# Fitting a nanobody to the helices of a RelE toxin

How do you grip a protein surface where oily side chains sit right beside acidic ones? Covering a leucine or an aromatic ring can be rewarding, but covering a carboxylate strips away water that it would rather keep. That is the problem posed by this site on the mRNA interferase RelE/StbE from Bacillota, a mostly helical face with strands along one edge.

The target sequence: MDKVYNVYWSQTALDELAGILAYPPEVKERIYLESFKRLSYTPTLTAKRIRFGKLEGYWARLGLYQVILVFEVDEDKSVIWIDGIKHKRENVYWKK

The starting nanobody: EVQLVESGGGLVQAGGSLRLSCVASGIGSTIKLMAWYRQPPGNERDWVATIGSGRIQYADSVKGRFTVSRDNAKNTLYLQMNSLEPEDTATYYCWDVLRNIWGQGTLVTVSS

Predicted complex (target, then binder):
């Protein structure tokens, strides 16, 4: 049975979601809601570990509507914090 | 244009209760993804709770003591605060996340 994670959004991530000016509120709401489905099960299966910068050790994963979800995993508490979100075209976490 | 106005703050003794309201007004002001934040005197804004469609989340420091609810007919977000402690002293803000609009805040002072 796959482990289920409790997913939370940090203030920083919510600020970044709100700041995606290209998307209307309904798209942002769908991104928010889908993040819980995407990360509740096997959150790192399709994610990449961030190797550089102040987010080193965090995970990055594709979300809905070409956004990248940046998150940390607490395996002991089965908790995920979404700490950032960027549009895929502005994502520097995967460079190279 | 959408505006948010918080109310219900005031002075209360430790162990007491307050209910804060956040009323959204203006054309197209239906509330959806909302949050409560607070700013203690001299400190940065802290997350309190987030309410979205079918999901409510609380900061660990307020779980079991605070309850968020909404009344869609009144376009109003509530924060019921019970068992208040002096550490809960702060200006409380509501935030319409998707519109990126903050209210002006309402001051809560909890005396020992």
């Amino acid at each position: 049975m796959d482990k289920v994670y409790n997913v939370y959004w940090s203030q920083t991530a919510l600020d970044e979601l709100a700041g995606i000016l290209a998307y209307p509120p309904e798209v942002k709401e769908r991104i928010y809601l889908e993040s819980f489905k995407r990360l509740s099960y096997t959150p790192t299966l399709t994610a990449k570990r961030i190797r550089f910068g102040k987010l080193e050790g965090y995970w990055a994963r594709l979300g809905l509507y070409q956004v990248i979800l940046v998150f940390e995993v607490d395996e002991d508490k089965s908790v995920i914090w979404i700490d950032g979100i960027k549009h895929k075209r502005e994502n520097v976490y995967w460079k190279k | 244009e959408v505006q948010l106005v918080e109310s219900g703050g005031g002075l209360v003794q430790a162990g007491g209760s307050l209910r804060l309201s956040c009323v959204a007004s203006g054309i197209g002001s239906t509330i959806k993804l909302m949050a409560w934040y607070r700013q203690p005197p001299g400190n940065e804004r802290d997350w309190v709770a987030t309410i979205g469609s079918g999901r409510i989340q609380y900061a660990d420091s307020v779980k079991g003591r605070f309850t968020v609810s909404r009344d869609n007919a009144k376009n109003t977000l509530y924060l019921q605060m019970n068992s208040l402690e002096p550490e809960d002293t702060a200006t409380y803000y509501c935030w319409d996340v998707l519109r990126n609009i903050w209210g002006q805040g309402t001051l809560v002072t909890v005396s020992s």

Every structure and outcome here is computed, with no assay behind it. Residues are numbered sequentially along each chain, not by an antibody scheme, and all replacements are in the binder.

At the start, the binder's CDR3 lies against target L14, D15, P25, K28 and E29. CDR1 reaches target E29 and Y32, while CDR2 stretches from target E29, L33 and F36 to V7 and Y8. Framework residues Y37 and W47 meet target Q11 and W81. Each mutant is made from the running best and compared with it.

## CDR3 and the neighbourhood of target Y32

With L98->W applied, predicted binding is greatly enhanced, and this mutant becomes the running best. The leucine touches target P25, K28 and E29. Tryptophan keeps those contacts, adds L17, A18 and Y32, and hydrogen bonds to E29. A broad aromatic ring probably fills the space between these helical residues more completely.

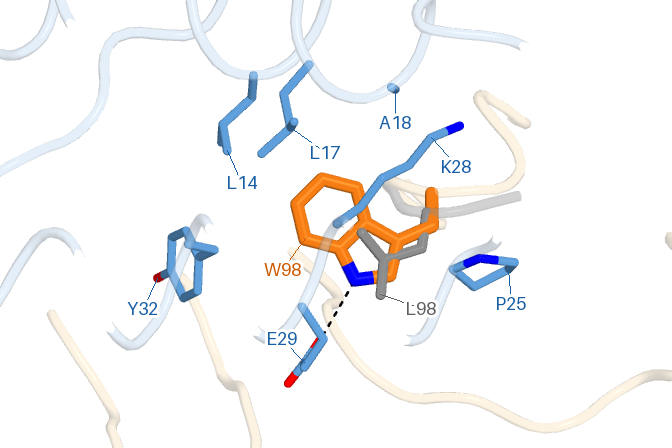
L98->W among target L14, L17, A18, P25, K28, E29 and Y32, with the old side chain gray, the new one orange and target residues blue. Dashes in these pictures mark polar contacts in a single prediction; the discussion ignores those that don't recur across predictions.

For the L33->G variant, the predicted strength of binding shrinks sharply. Binder L33 rests against the ring of target Y32, and with glycine there, no reliable complex emerges. Removing the side chain likely leaves a hole at a hydrophobic contact.

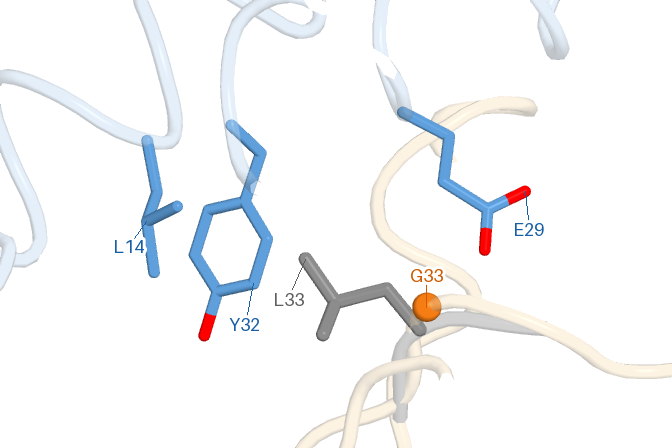
L33->G beside target L14, E29 and Y32.

As long as T50->G is included, the binder is expected to fall far short of the running best. Binder T50 only grazes target Y32, yet the mutant cannot be placed with confidence. So light a contact does not explain the loss; perhaps threonine supports the strand leading into CDR2.

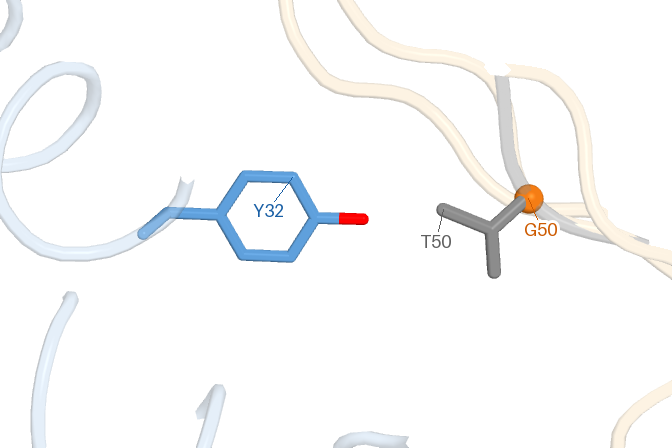
T50->G near target Y32, with the mutant laid onto the earlier pose.

Bottom line on V97->W + W98->L: much poorer predicted binding. The pair gives up the broad ring at 98 and puts a bulky one where valine meets target L14. No dependable pose results. Since the starting design does dock with L98, crowding at 97 is a plausible part of the trouble.

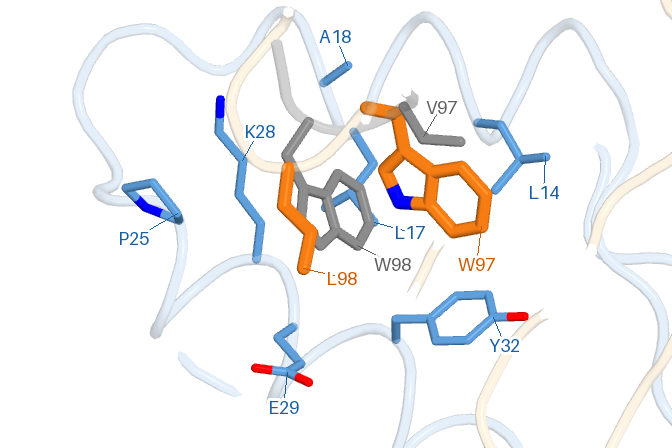
V97->W and W98->L with target L14, L17, A18, P25, K28, E29 and Y32.

## CDR2 and its CDR1 neighbours

With K32->E + L33->S + S53->T + R55->V applied, binding is presumably much reduced, and the pose becomes uncertain. The mutant brings an acid near target E29, shrinks the leucine against target Y32 and shortens the side chain that reaches target F36. Any of these could contribute.

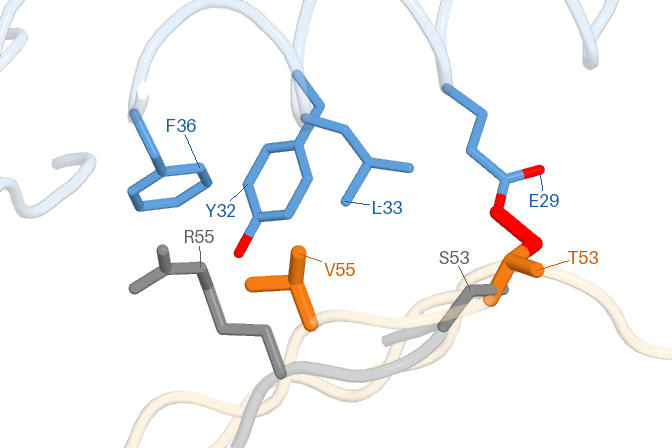
R55->V and S53->T near target E29, Y32, L33 and F36.

For the L33->W + R55->H variant, modelled binding drops steeply. Rings replace the side chains touching target Y32 and F36, and no convincing arrangement is found. Tryptophan may be too large for the leucine's space, though this pair cannot establish that.

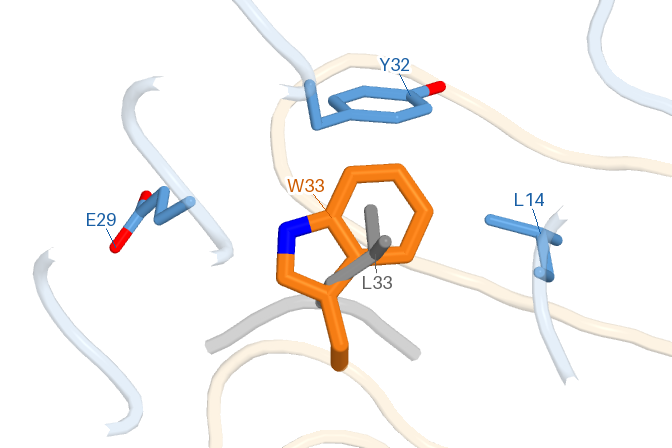
L33->W beside target L14, E29 and Y32.

With Q57->K included, the binder is predicted to underperform the running best by a wide margin. Glutamine hydrogen bonds to the backbone of target V7 and lies against Y8 and F36, whereas the lysine mutant has no trustworthy pose. A neutral amide probably suits this strand edge better than a longer, charged side chain.

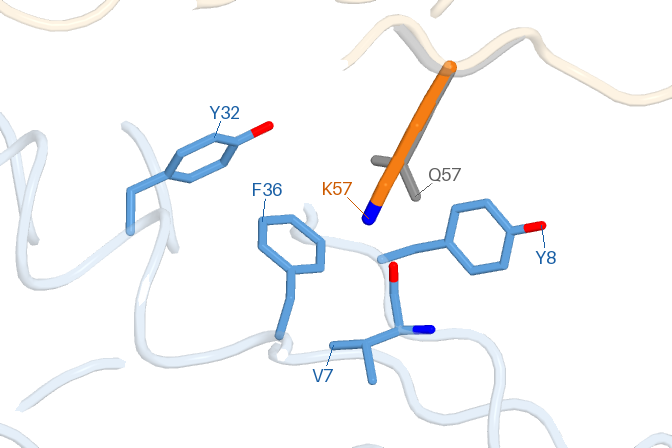
Q57->K near target V7, Y8, Y32 and F36, with the mutant laid onto the earlier pose.

Bottom line on G52->L: improved predicted binding, and a new running best. Glycine makes no consistent contact, while leucine nestles against target E29, Y32 and L33. Binder W98 loses its own contact with Y32, but covering more of this largely nonpolar patch apparently outweighs that.

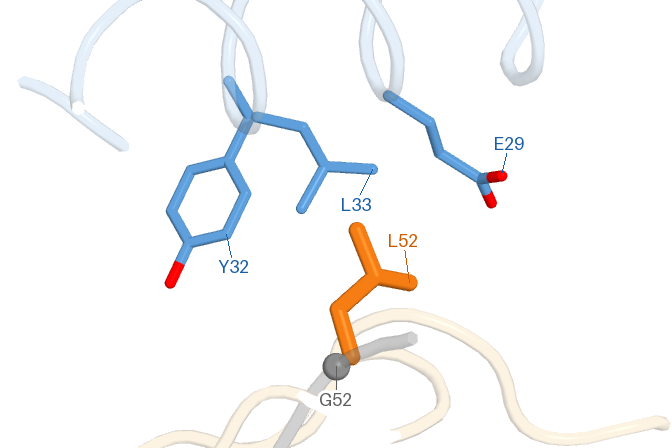
G52->L against target E29, Y32 and L33.

With R55->L + N100->K applied, predicted binding is enhanced, and both replacements carry forward. Arginine 55 touches target L33 and F36, and leucine keeps only F36. In CDR3, an asparagine that brushes target D15 becomes a lysine resting on A18. Leucine suits an aromatic neighbour and lysine an acidic vicinity, but the credit cannot be divided.

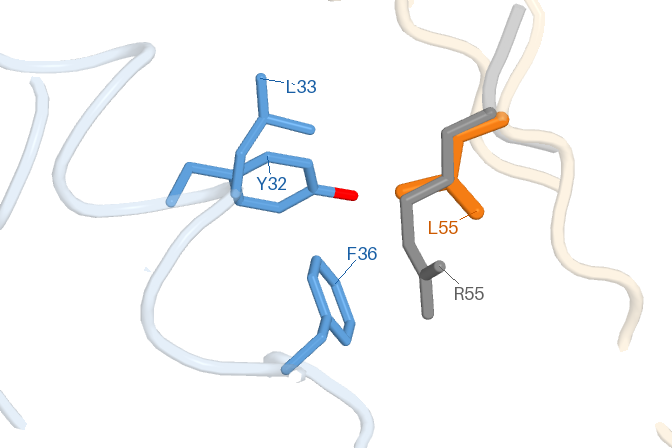
R55->L near target Y32, L33 and F36.

For the L55->H variant, the computed strength of binding persists, and leucine stays. Histidine touches target F36 and also L33, so this position seems to accept differing chemistry. That makes L33->W the likelier cause of the earlier loss with R55->H, although the background has since changed.

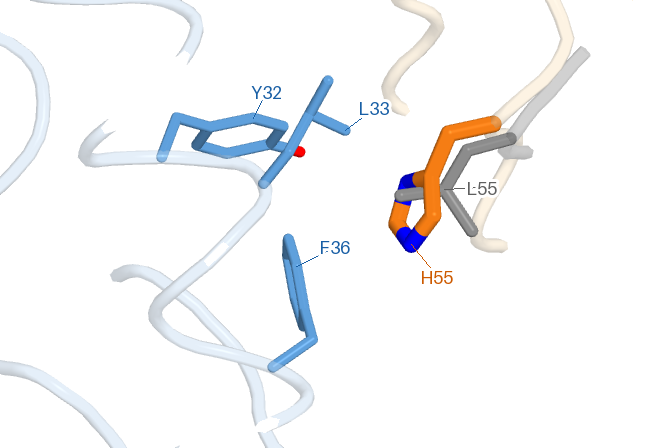
L55->H near target Y32, L33 and F36.

## The strand edge and the acidic residues

Carrying Q57->T + Y58->F + V97->L + W98->S, the binder is expected to trail the running best badly. It has no credible docked position. Both the amide that bonds to target V7 and the large ring at 98 are gone, leaving the milder changes near target Y8 and L14 impossible to judge.

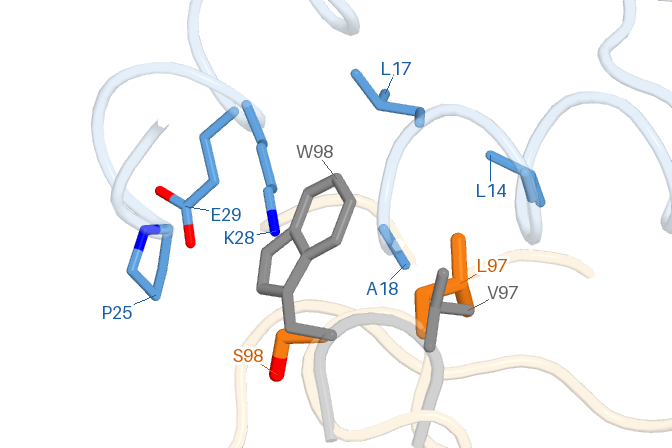
W98->S and V97->L with target L14, L17, A18, P25, K28 and E29, the mutant laid onto the earlier pose.

Bottom line on Y58->M + V97->P: far poorer predicted binding. Methionine loses the tyrosine's faint contact with target Y8, and proline only skims target L14 and A18, where valine sat firmly against L14. Binder K32 gains a contact with target E29, but W98 slips off target P25. Proline may distort CDR3, though it is not tested alone.

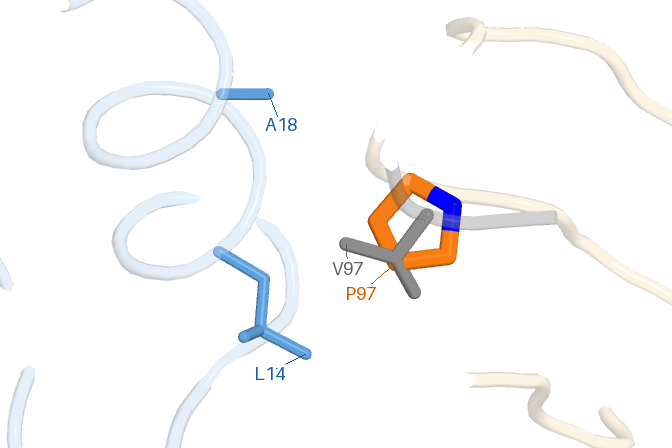
V97->P beside target L14 and A18.

With I31->L + S53->K + G54->E + K100->R applied, binding is presumably enhanced, and all four enter the running best. Binder K53 forms a salt bridge with target E29, where serine had no lasting contact. R100 keeps the contact with target A18 and adds a salt bridge to D15. Positions 31 and 54 make no regular contact before or after. The charge pairs are the natural explanation, but neither is isolated.

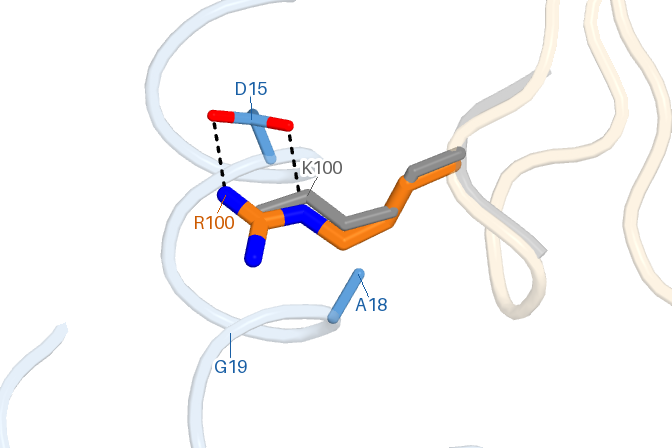
K100->R with target D15, A18 and G19.

## CDR1 and the loops beside it

For the K32->R + L33->Y + L55->F + V97->F variant, predicted binding weakens greatly. Binder Y33 keeps the contact with target Y32 and hydrogen bonds to E29, which R32 just reaches. However, F55 leaves target F36, and F97 trades L14 for glancing contacts with target Q11, D15 and A18.

The whole pose shifts. Binder W98 gains target Y32 and a backbone hydrogen bond with K28, and R100 meets target G19, but framework Y37 and W47 lose target Q11, Y8 and W81. The added bulk may lever the framework away, so new contacts need not mean a better fit.

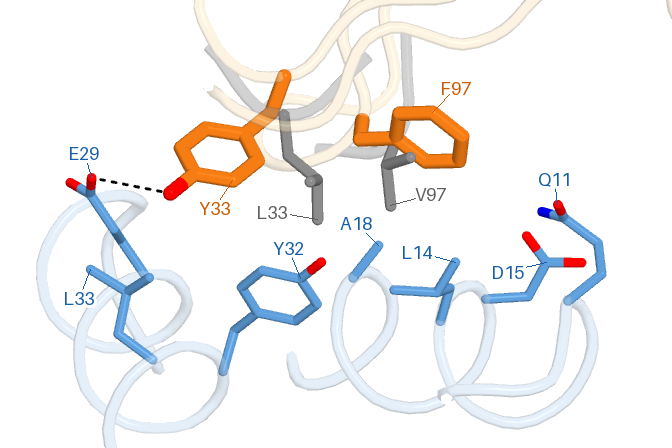
L33->Y and V97->F with target Q11, L14, D15, A18, E29, Y32 and L33.

With G28->N included, the binder is predicted to track the running best closely, and the replacement is not kept. Neither residue engages the target consistently, which fits a CDR1 position outside the interface.

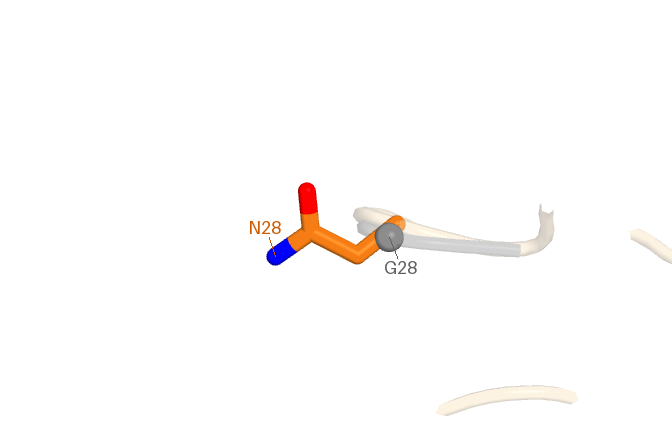
G28->N, with no target residue close enough to be drawn.

Bottom line on T50->G + Q57->E: much poorer predicted binding, with no well-defined pose. T50->G was already costly alone, so glutamate's share is unknown. Chemically, its carboxylate cannot donate a hydrogen bond to the backbone of target V7 as an amide can.

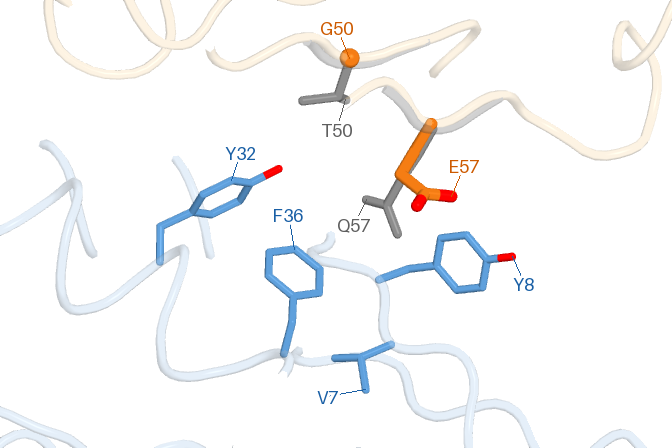
Q57->E and T50->G near target V7, Y8, Y32 and F36, with the mutant laid onto the earlier pose.

With L52->Q + R100->P applied, predicted binding is reduced. Glutamine retains target E29 and L33 and hydrogen bonds to E29, but loses Y32. Proline gives up target D15 and A18, and the bridge from binder K53 to E29 also disappears. Binder K32 now touches target E29, and W98 bonds to it and regains Y32, but these gains seem not to repay the lost salt bridges and nonpolar cover.

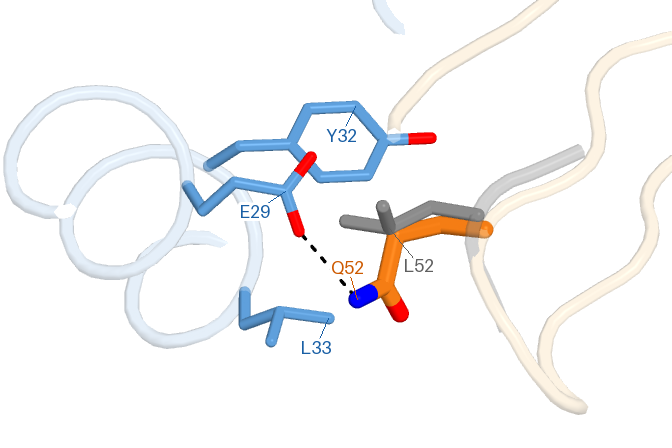
L52->Q against target E29, Y32 and L33.

For the W98->F variant, modelled binding holds about level, and tryptophan stays. Phenylalanine keeps target L17, P25, K28 and E29, losing only A18. It has no side-chain hydrogen bond donor, which suggests that aromatic surface is what this spot mainly needs.

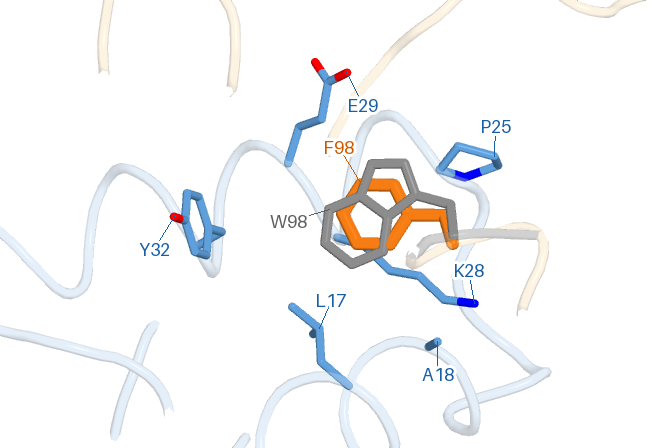
W98->F among target L17, A18, P25, K28, E29 and Y32.

## The whole interface

The best design overall combines I31->L + G52->L + S53->K + G54->E + R55->L + L98->W + N100->R. Its modelled interface is confident, and it is predicted to bind far better than the start.

Its sequence: EVQLVESGGGLVQAGGSLRLSCVASGIGSTLKLMAWYRQPPGNERDWVATILKELIQYADSVKGRFTVSRDNAKNTLYLQMNSLEPEDTATYYCWDVWRRIWGQGTLVTVSS

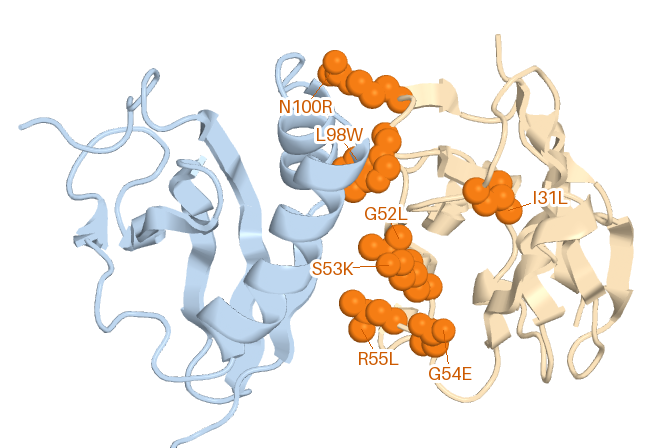
The final complex, with the target pale blue, the binder pale orange and side chains that differ from the start as orange spheres.

The predictions favor an aromatic residue at binder 98, tryptophan or phenylalanine, against target L17, P25, K28 and E29. They favor leucines at binder 33 and 52 around target Y32, and a compact valine at 97 against target L14. Binder 55 can be leucine or histidine beside target F36, while 57 does best as glutamine, bonded to the backbone of target V7.

Around this core, the favored design answers target E29 and D15 with positive charges at binder 53 and 100, though these are only tested alongside other replacements. It also keeps binder Y37, W47, W95 and W102 in place across target Y8, Q11, L14, D15 and W81.

The predictions argue against glycine at binder 33 or 50 and lysine at 57. With less certainty, since the evidence comes from combined replacements, they also discourage large rings at 33 or 97 and proline at 97 or 100.